The target was a bacterial phosphate ABC transporter substrate-binding protein: MIVNKENAVTELSKREIIDLYMGRNLYFPDGKLALRLDHPPTSEEREQFYQSLVKKTVAQVNAYWAKLLFTGRATPPMLMGNSNQVLDTIRNNRNAIGYIDEADLDQSVKVVGRVD

The starting antibody Fv, numbered sequentially along each chain, was: VH: EVQLQESGPSLVKPSQTLSLTCSVTGDTNEYVSRSWIRKFPGNKLEYMGYIILRKKPKYHPSLKSRISITRDTSKNQYYLQLNSVTTEDTATYYCARWDLEYWGQGTSVTVSS VL: DIVLTQSPATLSVTPGDSVSLSCRASQSVSRFLHWYQQKSHESPRLLIKYGSTLVSGIPSRFSGSGSGTDFTLSINSVETEDFGMYFCQQGYSGLYTFGGGTKLEIK

Modelled complex:
Amino acid sequence: MIVNKENAVTELSKREIIDLYMGRNLYFPDGKLALRLDHPPTSEEREQFYQSLVKKTVAQVNAYWAKLLFTGRATPPMLMGNSNQVLDTIRNNRNAIGYIDEADLDQSVKVVGRVD
Amino acid sequence: EVQLQESGPSLVKPSQTLSLTCSVTGDTNEYVSRSWIRKFPGNKLEYMGYIILRKKPKYHPSLKSRISITRDTSKNQYYLQLNSVTTEDTATYYCARWDLEYWGQGTSVTVSS
Amino acid sequence: DIVLTQSPATLSVTPGDSVSLSCRASQSVSRFLHWYQQKSHESPRLLIKYGSTLVSGIPSRFSGSGSGTDFTLSINSVETEDFGMYFCQQGYSGLYTFGGGTKLEIK
């Protein structure tokens, strides 16, 4: 899990990551609104992430959000096109949070947790 | 408390390999990058490169043919190798934390016959 | 490769003077511009992070401003301990770069 280097968060637990990405909490621990980033529905990154995080397939996650979308209190994470777009968005948005494969990681962003 | 300390030879002959060690105490986070920086005699700083994770180094383009940065996580040590040195590699060498808030004391290296 | 241009190269001042040091980036670095002081025989010391955030333990006479491409370090009422080299550094890209430095010296 990666955030902007200026973000005050240094570490998030797996439970905190679940609460953010499944719409149970919209805020970082310091109270700031999180801009949650996601990978394309057909990507390996998204499949691996949700399997590791909540033991769900992409189809199951899509069904989950289909039920929540009209509750008025939660929206799915914002869709990015690829890992480079995730990194770019993180660098330019203080409150953005995302995930990437370790192979794509560089020091332009801050690591705050691992989902394996 | 985070502490970094450079060690290695103070004199290296031209065409040899410069090898330096950075020993770190007080921080074992493997997701935090470690940087190598040098200061030339004319008070110019050069960011040489970094390593993040066990084997993900990145190097300054001018050095990438000669430089190697590695780590030993069990010893919490980081290593710099600079091959085929010349007198232009004479500098004070530093290791530093990812945010460059914590620096080692520096080690002076002279490349001379 | 983001180039940082510092000006002036040398500033000669009398203690008590107020000064401003400039750092200009070849492309936007957002707020990821940091300022360091280095005295002879010492390691660099972080003064200002993210353009304007004063590091804990640094005297309040130091301040920073700017974002994007143009950044300024200001020292209000220079003290004798402030003489030395000052560098800017960008942390926006995956590979950091330093400015050429400004030498602050006694007049």
């Amino acid at each position: 899990m990666i955030v902007n280097k200026e973000n005050a968060v240094t570490e998030l637990s797996k439970r905190e990551i679940i609460d953010l990405y499944m719409g149970r909490n919209l805020y970082f621990p310091d109270g700031k609104l999180a801009l949650r980033l996601d990978h394309p529905p057909t990507s390996e990154e998204r499949e691996q992430f949700y399997q590791s995080l909540v033991k769900k397939t992409v189809a199951q996650v899509n069904a989950y959000w289909a039920k929540l979308l009209f509750t008025g209190r939660a929206t799915p994470p914002m869709l990015m096109g690829n890992s480079n777009q995730v990194l770019d968005t993180i660098r330019n948005n203080r409150n953005a949070i995302g995930y990437i494969d370790e192979a794509d990681l560089d020091q332009s962003v801050k690591v705050v947790g691992r989902v394996d | 408390e985070v502490q970094l300390q450079e060690s290695g030879p103070s004199l290296v002959k031209p065409s040899q390999t410069l090898s330096l060690t950075c020993s770190v105490t007080g921080d074992t986070n493997e997701y935090v990058s470690r940087s190598w920086i040098r200061k030339f005699p004319g008070n110019k700083l050069e960011y040489m490169g970094y390593i993040i994770l066990r084997k993900k180094p990145k190097y300054h383009p001018s050095l990438k043919s000669r430089i190697s940065i590695t780590r030993d996580t069990s010893k919490n040590q980081y290593y710099l190798q600079l091959n085929s040195v010349t007198t232009e590699d004479t500098a004070t060498y530093y290791c530093a934390r990812w945010d460059l808030e914590y620096w080692g004391q520096g080690t002076s290296v002279t490349v001379s016959s | 490769d983001i180039v940082l241009t510092q000006s002036p190269a040398t500033l000669s001042v009398t203690p008590g003077d107020s000064v401003s040091l400039s750092c200009r980036a070849s492309q936007s670095v957002s707020r990821f511009l940091h300022w360091y002081q280095q005295k002879s025989h010492e390691s660099p010391r972080l003064l200002i992070k993210y353009g304007s955030t004063l590091v804990s333990g640094i005297p309040s006479r130091f301040s920073g401003s700017g974002s994007g491409t143009d950044f300024t370090l200001s020292i209000n009422s220079v003290e004798t301990e402030d003489f030395g080299m000052y560098f800017c550094q960008q942390g926006y890209s995956g590979l950091y770069t330093f400015g050429g430095g400004t030498k602050l010296e006694i007049k």

All structures and binding effects here were computed, and none has been tested experimentally.

The first design carried light Y96S in CDR-L3. The starting Fv had no reliable pose, so Tyr96 had no assignable partners. If tested, this design should come out behind the start. Its pose was also uncertain, leaving the drop unexplained.

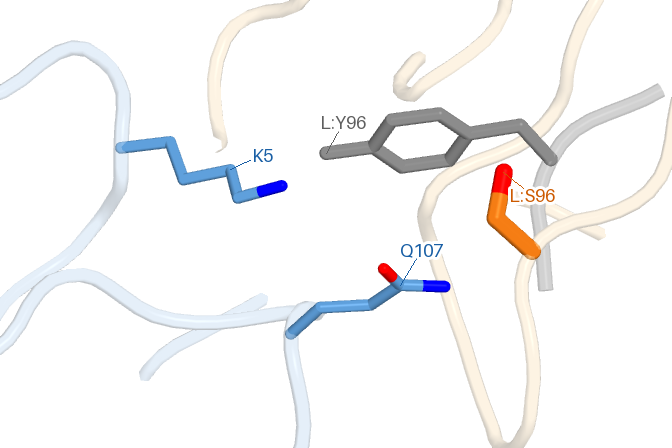
Light Y96S with target Lys5 and Gln107, showing the old side chain in gray, the new in orange and the target's residues in blue. Each close-up shows one of several predicted models, with close polar atoms joined by dashes; some don't hold up in repeat predictions, and the text doesn't count them.

Heavy Y31Q replaced a CDR-H1 tyrosine whose contacts were likewise unknown. Predicted binding went down. Again the model never settled on a pose that could suggest why.

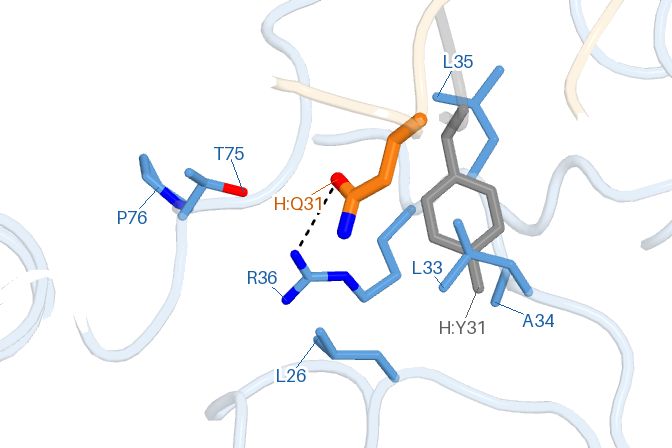
Heavy Y31Q with target Leu26, Leu33 to Arg36, Thr75 and Pro76, the old binder overlaid on the new pose.

Heavy W98D changed a CDR-H3 tryptophan, also without known partners. It seemed to leave predicted affinity higher, and this became the baseline. The Fv now had a credible pose, although Asp98 made no consistent contact with the target. Shedding the bulky ring may have helped the surrounding loops settle, but the contacts could not show that.

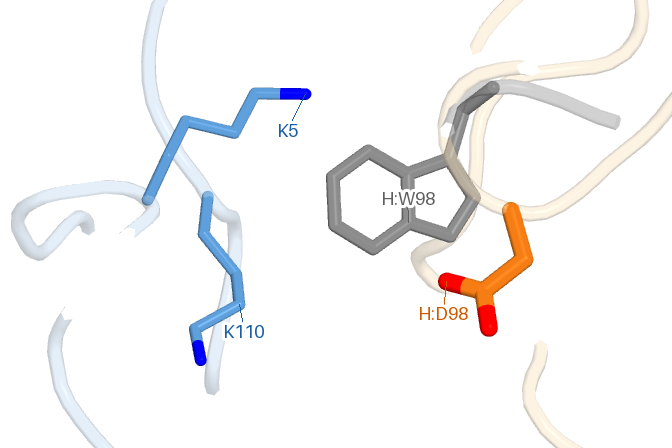
Heavy W98D with target Lys5 and Lys110.

Light Y96W replaced a tyrosine that now lay against target Gln107 and hydrogen-bonded to its backbone. The result was likely a poorer binder than the baseline. Trp96 kept the packing but lacked the hydrogen bond. Heavy Ser33 lost Gln107 and heavy Leu53 lost target Val111, while light Arg31 reached target Glu6. An aromatic ring alone was apparently not enough.

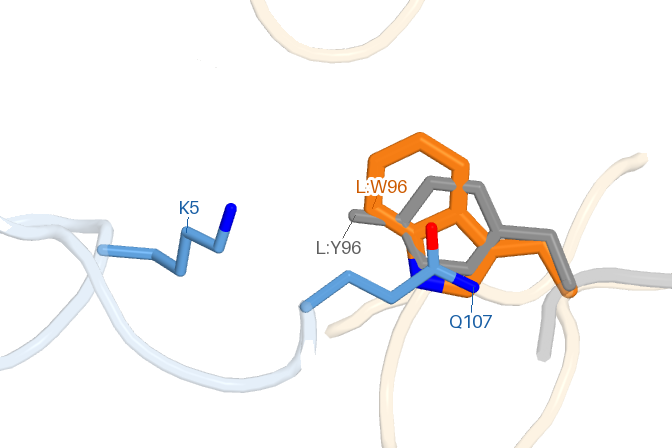
Light Y96W with target Lys5 and Gln107.

Light Y96T replaced the same Gln107-contacting tyrosine with a small polar residue. In an assay, it would be expected to finish far behind the baseline. No dependable pose remained. Threonine has a hydroxyl, but probably had neither the reach nor the surface to stand in for tyrosine.

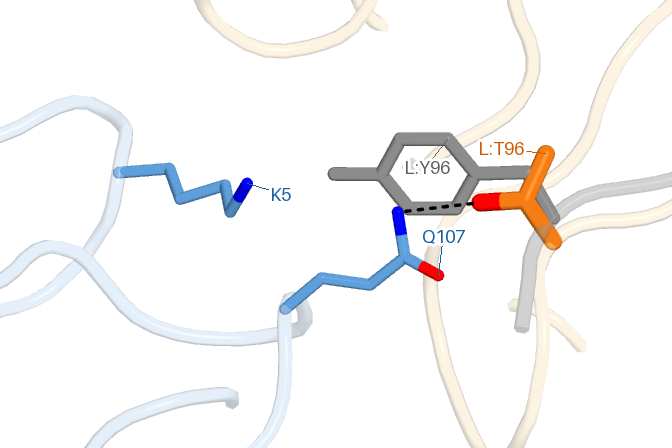
Light Y96T with target Lys5 and Gln107.

Light F32H changed a CDR-L1 phenylalanine that rested against target Arg91. Predicted binding rose sharply, and the edit joined heavy W98D in the baseline. His32 hydrogen-bonded to the Arg91 backbone, light Tyr92 gained a hydrogen bond to target Asn92, and light Arg31 met Glu6. Heavy Tyr31 let go of target Val112 and Gly113, and heavy Leu53 of Val111. Histidine keeps a flat ring but adds polar nitrogens, which plausibly suited this helical patch with its accessible backbone.

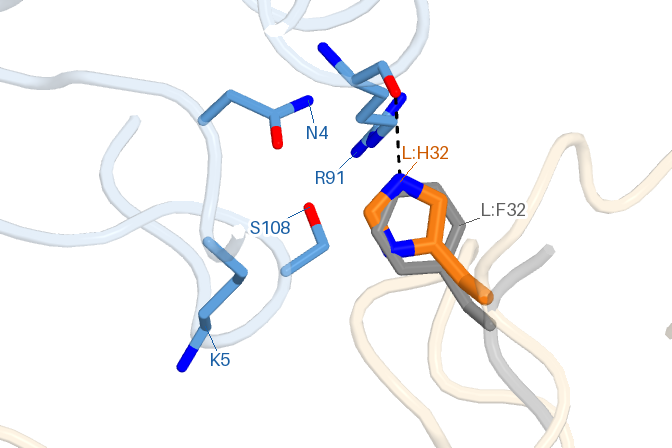
Light F32H with target Asn4, Lys5, Arg91 and Ser108.

Light Y96S was then made on this baseline, where Tyr96 still touched Gln107 and bonded to its backbone. Modeled affinity came out much lower. Ser96 bonded to Gln107 through its own backbone, but the ring's packing was gone, as were heavy Ser33's contacts with Gln107 and light Arg31's with Glu6. The tyrosine appeared to support its neighbors' contacts as well as its own.

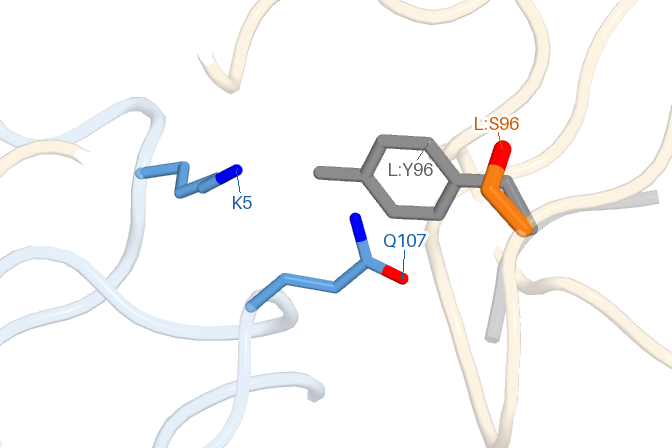
Light Y96S with target Lys5 and Gln107.

Light Y92K replaced a CDR-L3 tyrosine that lay across target Arg91 and Asn92, bonding to Asn92 and, through its own backbone, to Arg91. This was likely a far poorer binder. Lys92 only grazed target Ser108, and light Arg31 lost Glu6, though heavy Tyr31 regained Val112 and Gly113. A flexible cation was presumably a poor substitute for a broad ring beside an arginine.

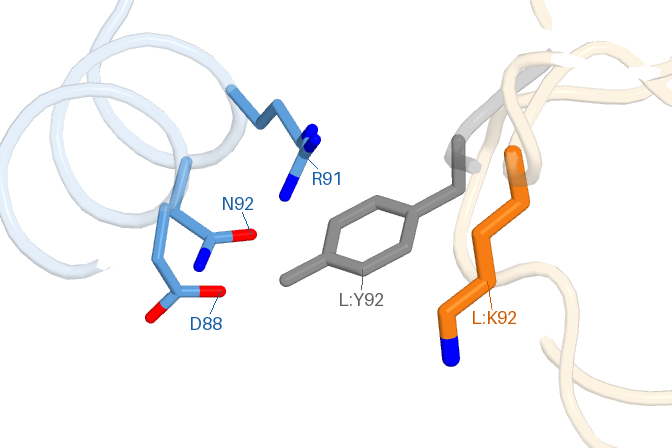
Light Y92K with target Asp88, Arg91 and Asn92.

Heavy Y31N shortened a residue that touched target Val111 and Arg114. If measured, it should trail the baseline. Asn31 kept Val111 but no longer reached Arg114. With glutamine also predicted to be worse earlier, this suggested that an amide could not replace the aromatic ring.

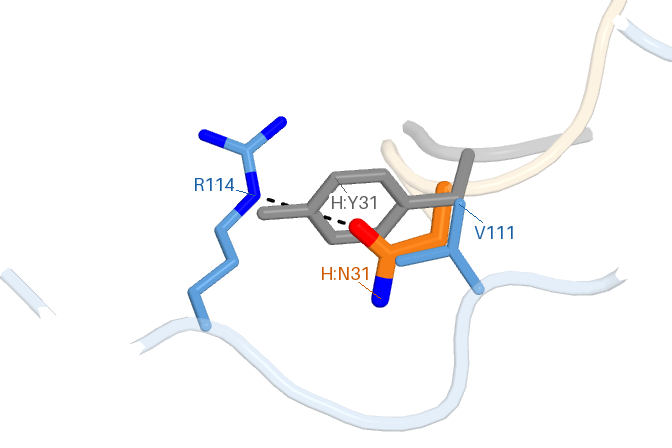
Heavy Y31N with target Val111 and Arg114.

Heavy D99Q neutralized a CDR-H3 aspartate that sat against target Lys5 in a salt bridge. Predicted binding stayed put, and the baseline kept Asp99. Gln99 merely brushed Lys5, so the salt bridge seemed to contribute little overall, as can happen when charges must give up water to pair.

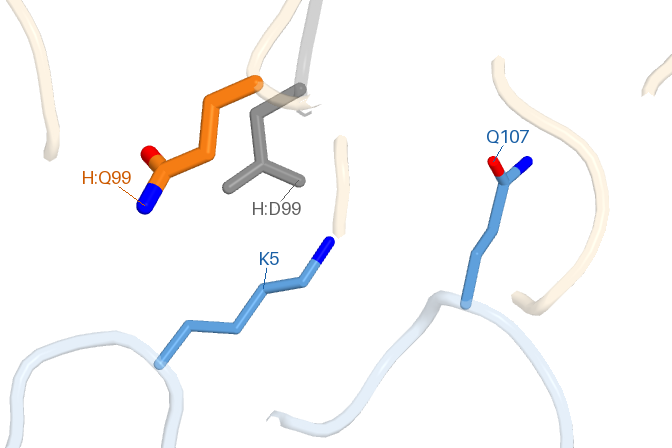
Heavy D99Q with target Lys5 and Gln107.

Heavy L53K changed a CDR-H2 leucine that nestled against target Glu102 and Leu105. It appeared to leave computed affinity where it was, and was not kept. Lys53 formed a salt bridge with Glu102, heavy Tyr31 bonded to Glu102 and touched Leu105, and heavy Ile52 met Gln107. However, the leucine's packing and light Tyr96's bond to the Gln107 backbone disappeared, so gains and losses may have canceled.

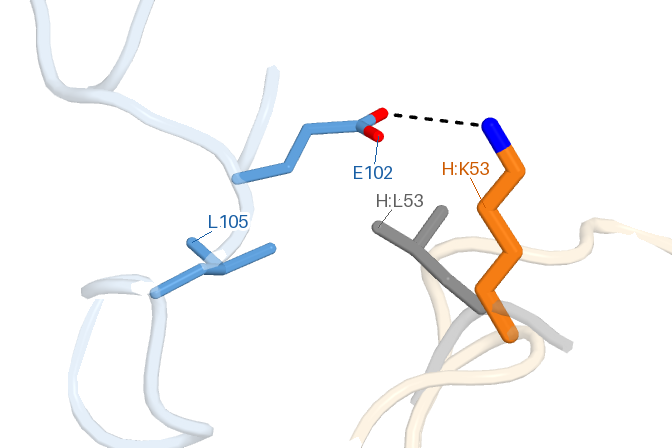
Heavy L53K with target Glu102 and Leu105.

Heavy S35M enlarged a CDR-H1 serine that only skimmed Gln107. The model made it a likely poorer binder. Met35 gained no real grip on Gln107, and light Gly94 lost its backbone hydrogen bond to that residue. Heavy Tyr31 picked up Val112 and Gly113, and light Tyr50 bonded to the Lys5 backbone, but the added bulk may have disturbed the fit around Gln107.

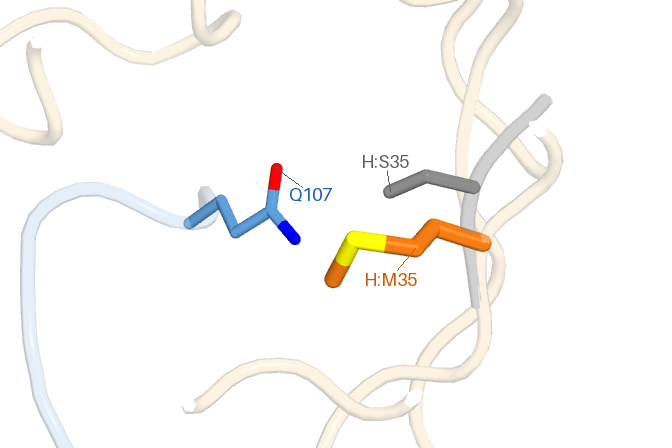
Heavy S35M with target Gln107.

Heavy Y50T removed a CDR-H2 ring that pressed against Gln107. Put to the test, it should fall well behind the baseline. The pose became unreliable, suggesting that this ring, like light Tyr96, was needed to cradle the glutamine.

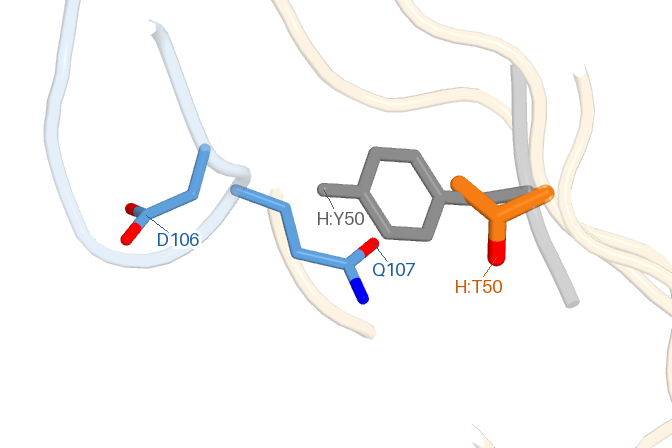
Heavy Y50T with target Asp106 and Gln107.

Light Y96R put a long cation in place of the tyrosine that contacted Gln107 and its backbone. Predicted binding dropped steeply. Arg96 still touched Gln107, but lacked the hydrogen bond and brought positive charge close to target Lys5. Heavy Ser33's packing and light Gly94's bond to Gln107 also went. Repulsion probably compounded the loss seen with the other replacements, none of which offered both a ring and a hydroxyl.

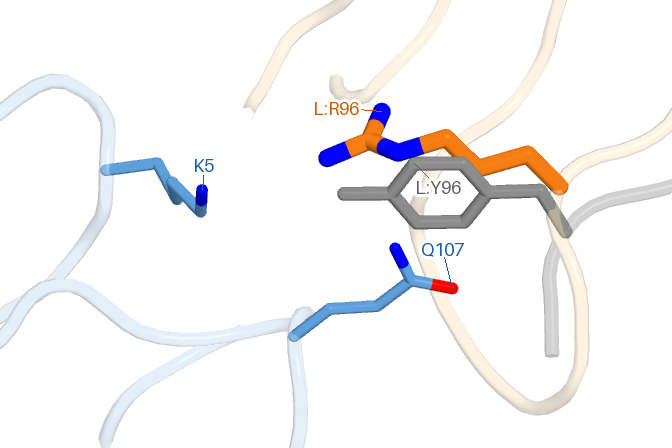
Light Y96R with target Lys5 and Gln107.

Light G94S added a side chain to a CDR-L3 glycine whose backbone bonded to Gln107. Modeled affinity ended up higher, and the edit entered the baseline. Ser94 preserved that bond and also touched target Asp106. Heavy Tyr31 bonded to Glu102, while heavy Lys56 bonded to the backbone of target Ala103 and touched Leu105. Serine may have filled a small gap and steadied the loop, since it allows fewer conformations than glycine.

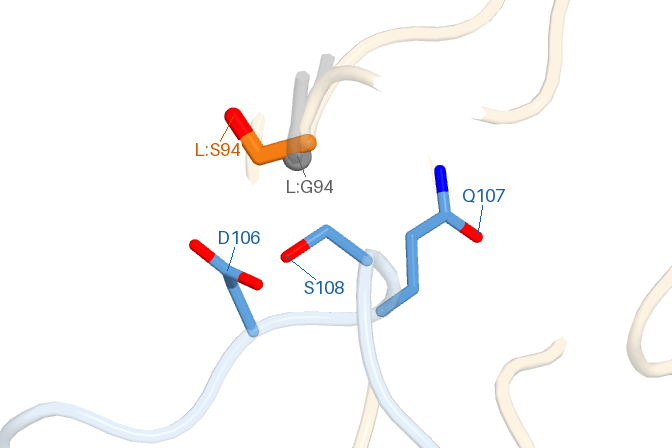
Light G94S with target Asp106, Gln107 and Ser108.

Heavy D99N swapped the aspartate paired with Lys5 for its neutral counterpart. It was likely on par with the baseline, which stayed unchanged. Asn99 remained against Lys5 and hydrogen-bonded to it. As with glutamine, the negative charge appeared dispensable.

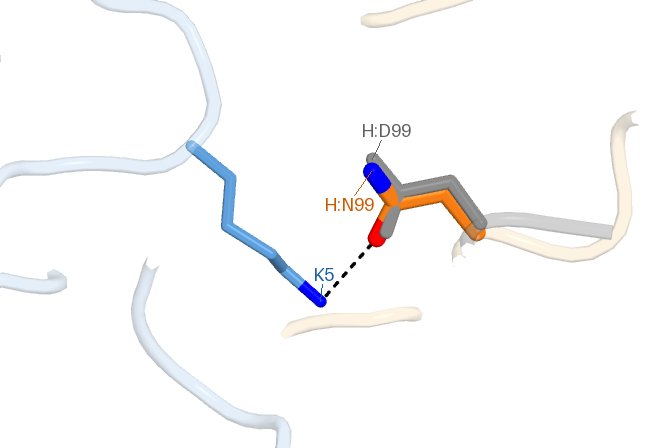
Heavy D99N with target Lys5.

The best design was heavy W98D + light F32H + light G94S, with a confidently modeled interface and far better predicted binding than the start: VH: EVQLQESGPSLVKPSQTLSLTCSVTGDTNEYVSRSWIRKFPGNKLEYMGYIILRKKPKYHPSLKSRISITRDTSKNQYYLQLNSVTTEDTATYYCARDDLEYWGQGTSVTVSS VL: DIVLTQSPATLSVTPGDSVSLSCRASQSVSRHLHWYQQKSHESPRLLIKYGSTLVSGIPSRFSGSGSGTDFTLSINSVETEDFGMYFCQQGYSSLYTFGGGTKLEIK

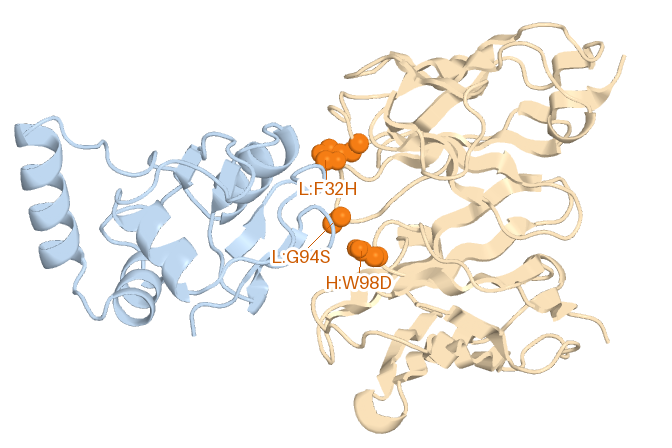
The final complex, with the target in pale blue, the binder in pale orange and side chains differing from the start as orange spheres.

Above all, the predictions favored enclosing the target's loop residue Gln107. Light Tyr96 and heavy Tyr50 supplied rings, while light Tyr96, the light Ser94 backbone, heavy Ser33 and heavy Tyr47 supplied hydrogen bonds. Small polar residues suited light 94 and heavy 35. At the target's Arg91 and Asn92, the preference was for rings that could hydrogen-bond, namely light His32 and Tyr92. Heavy Tyr31 was favored for spanning target Glu102, Val111 and Arg114, and aspartate beat tryptophan at heavy 98 without a steady contact of its own.

The models were more tolerant at heavy 99, where aspartate, asparagine and glutamine served about equally beside target Lys5, and at heavy 53, where leucine and lysine tied beside Glu102. They argued against replacing the tyrosines at light 92, light 96, heavy 31 or heavy 50, adding bulk at heavy 35, or placing a positive charge at light 96 near Lys5.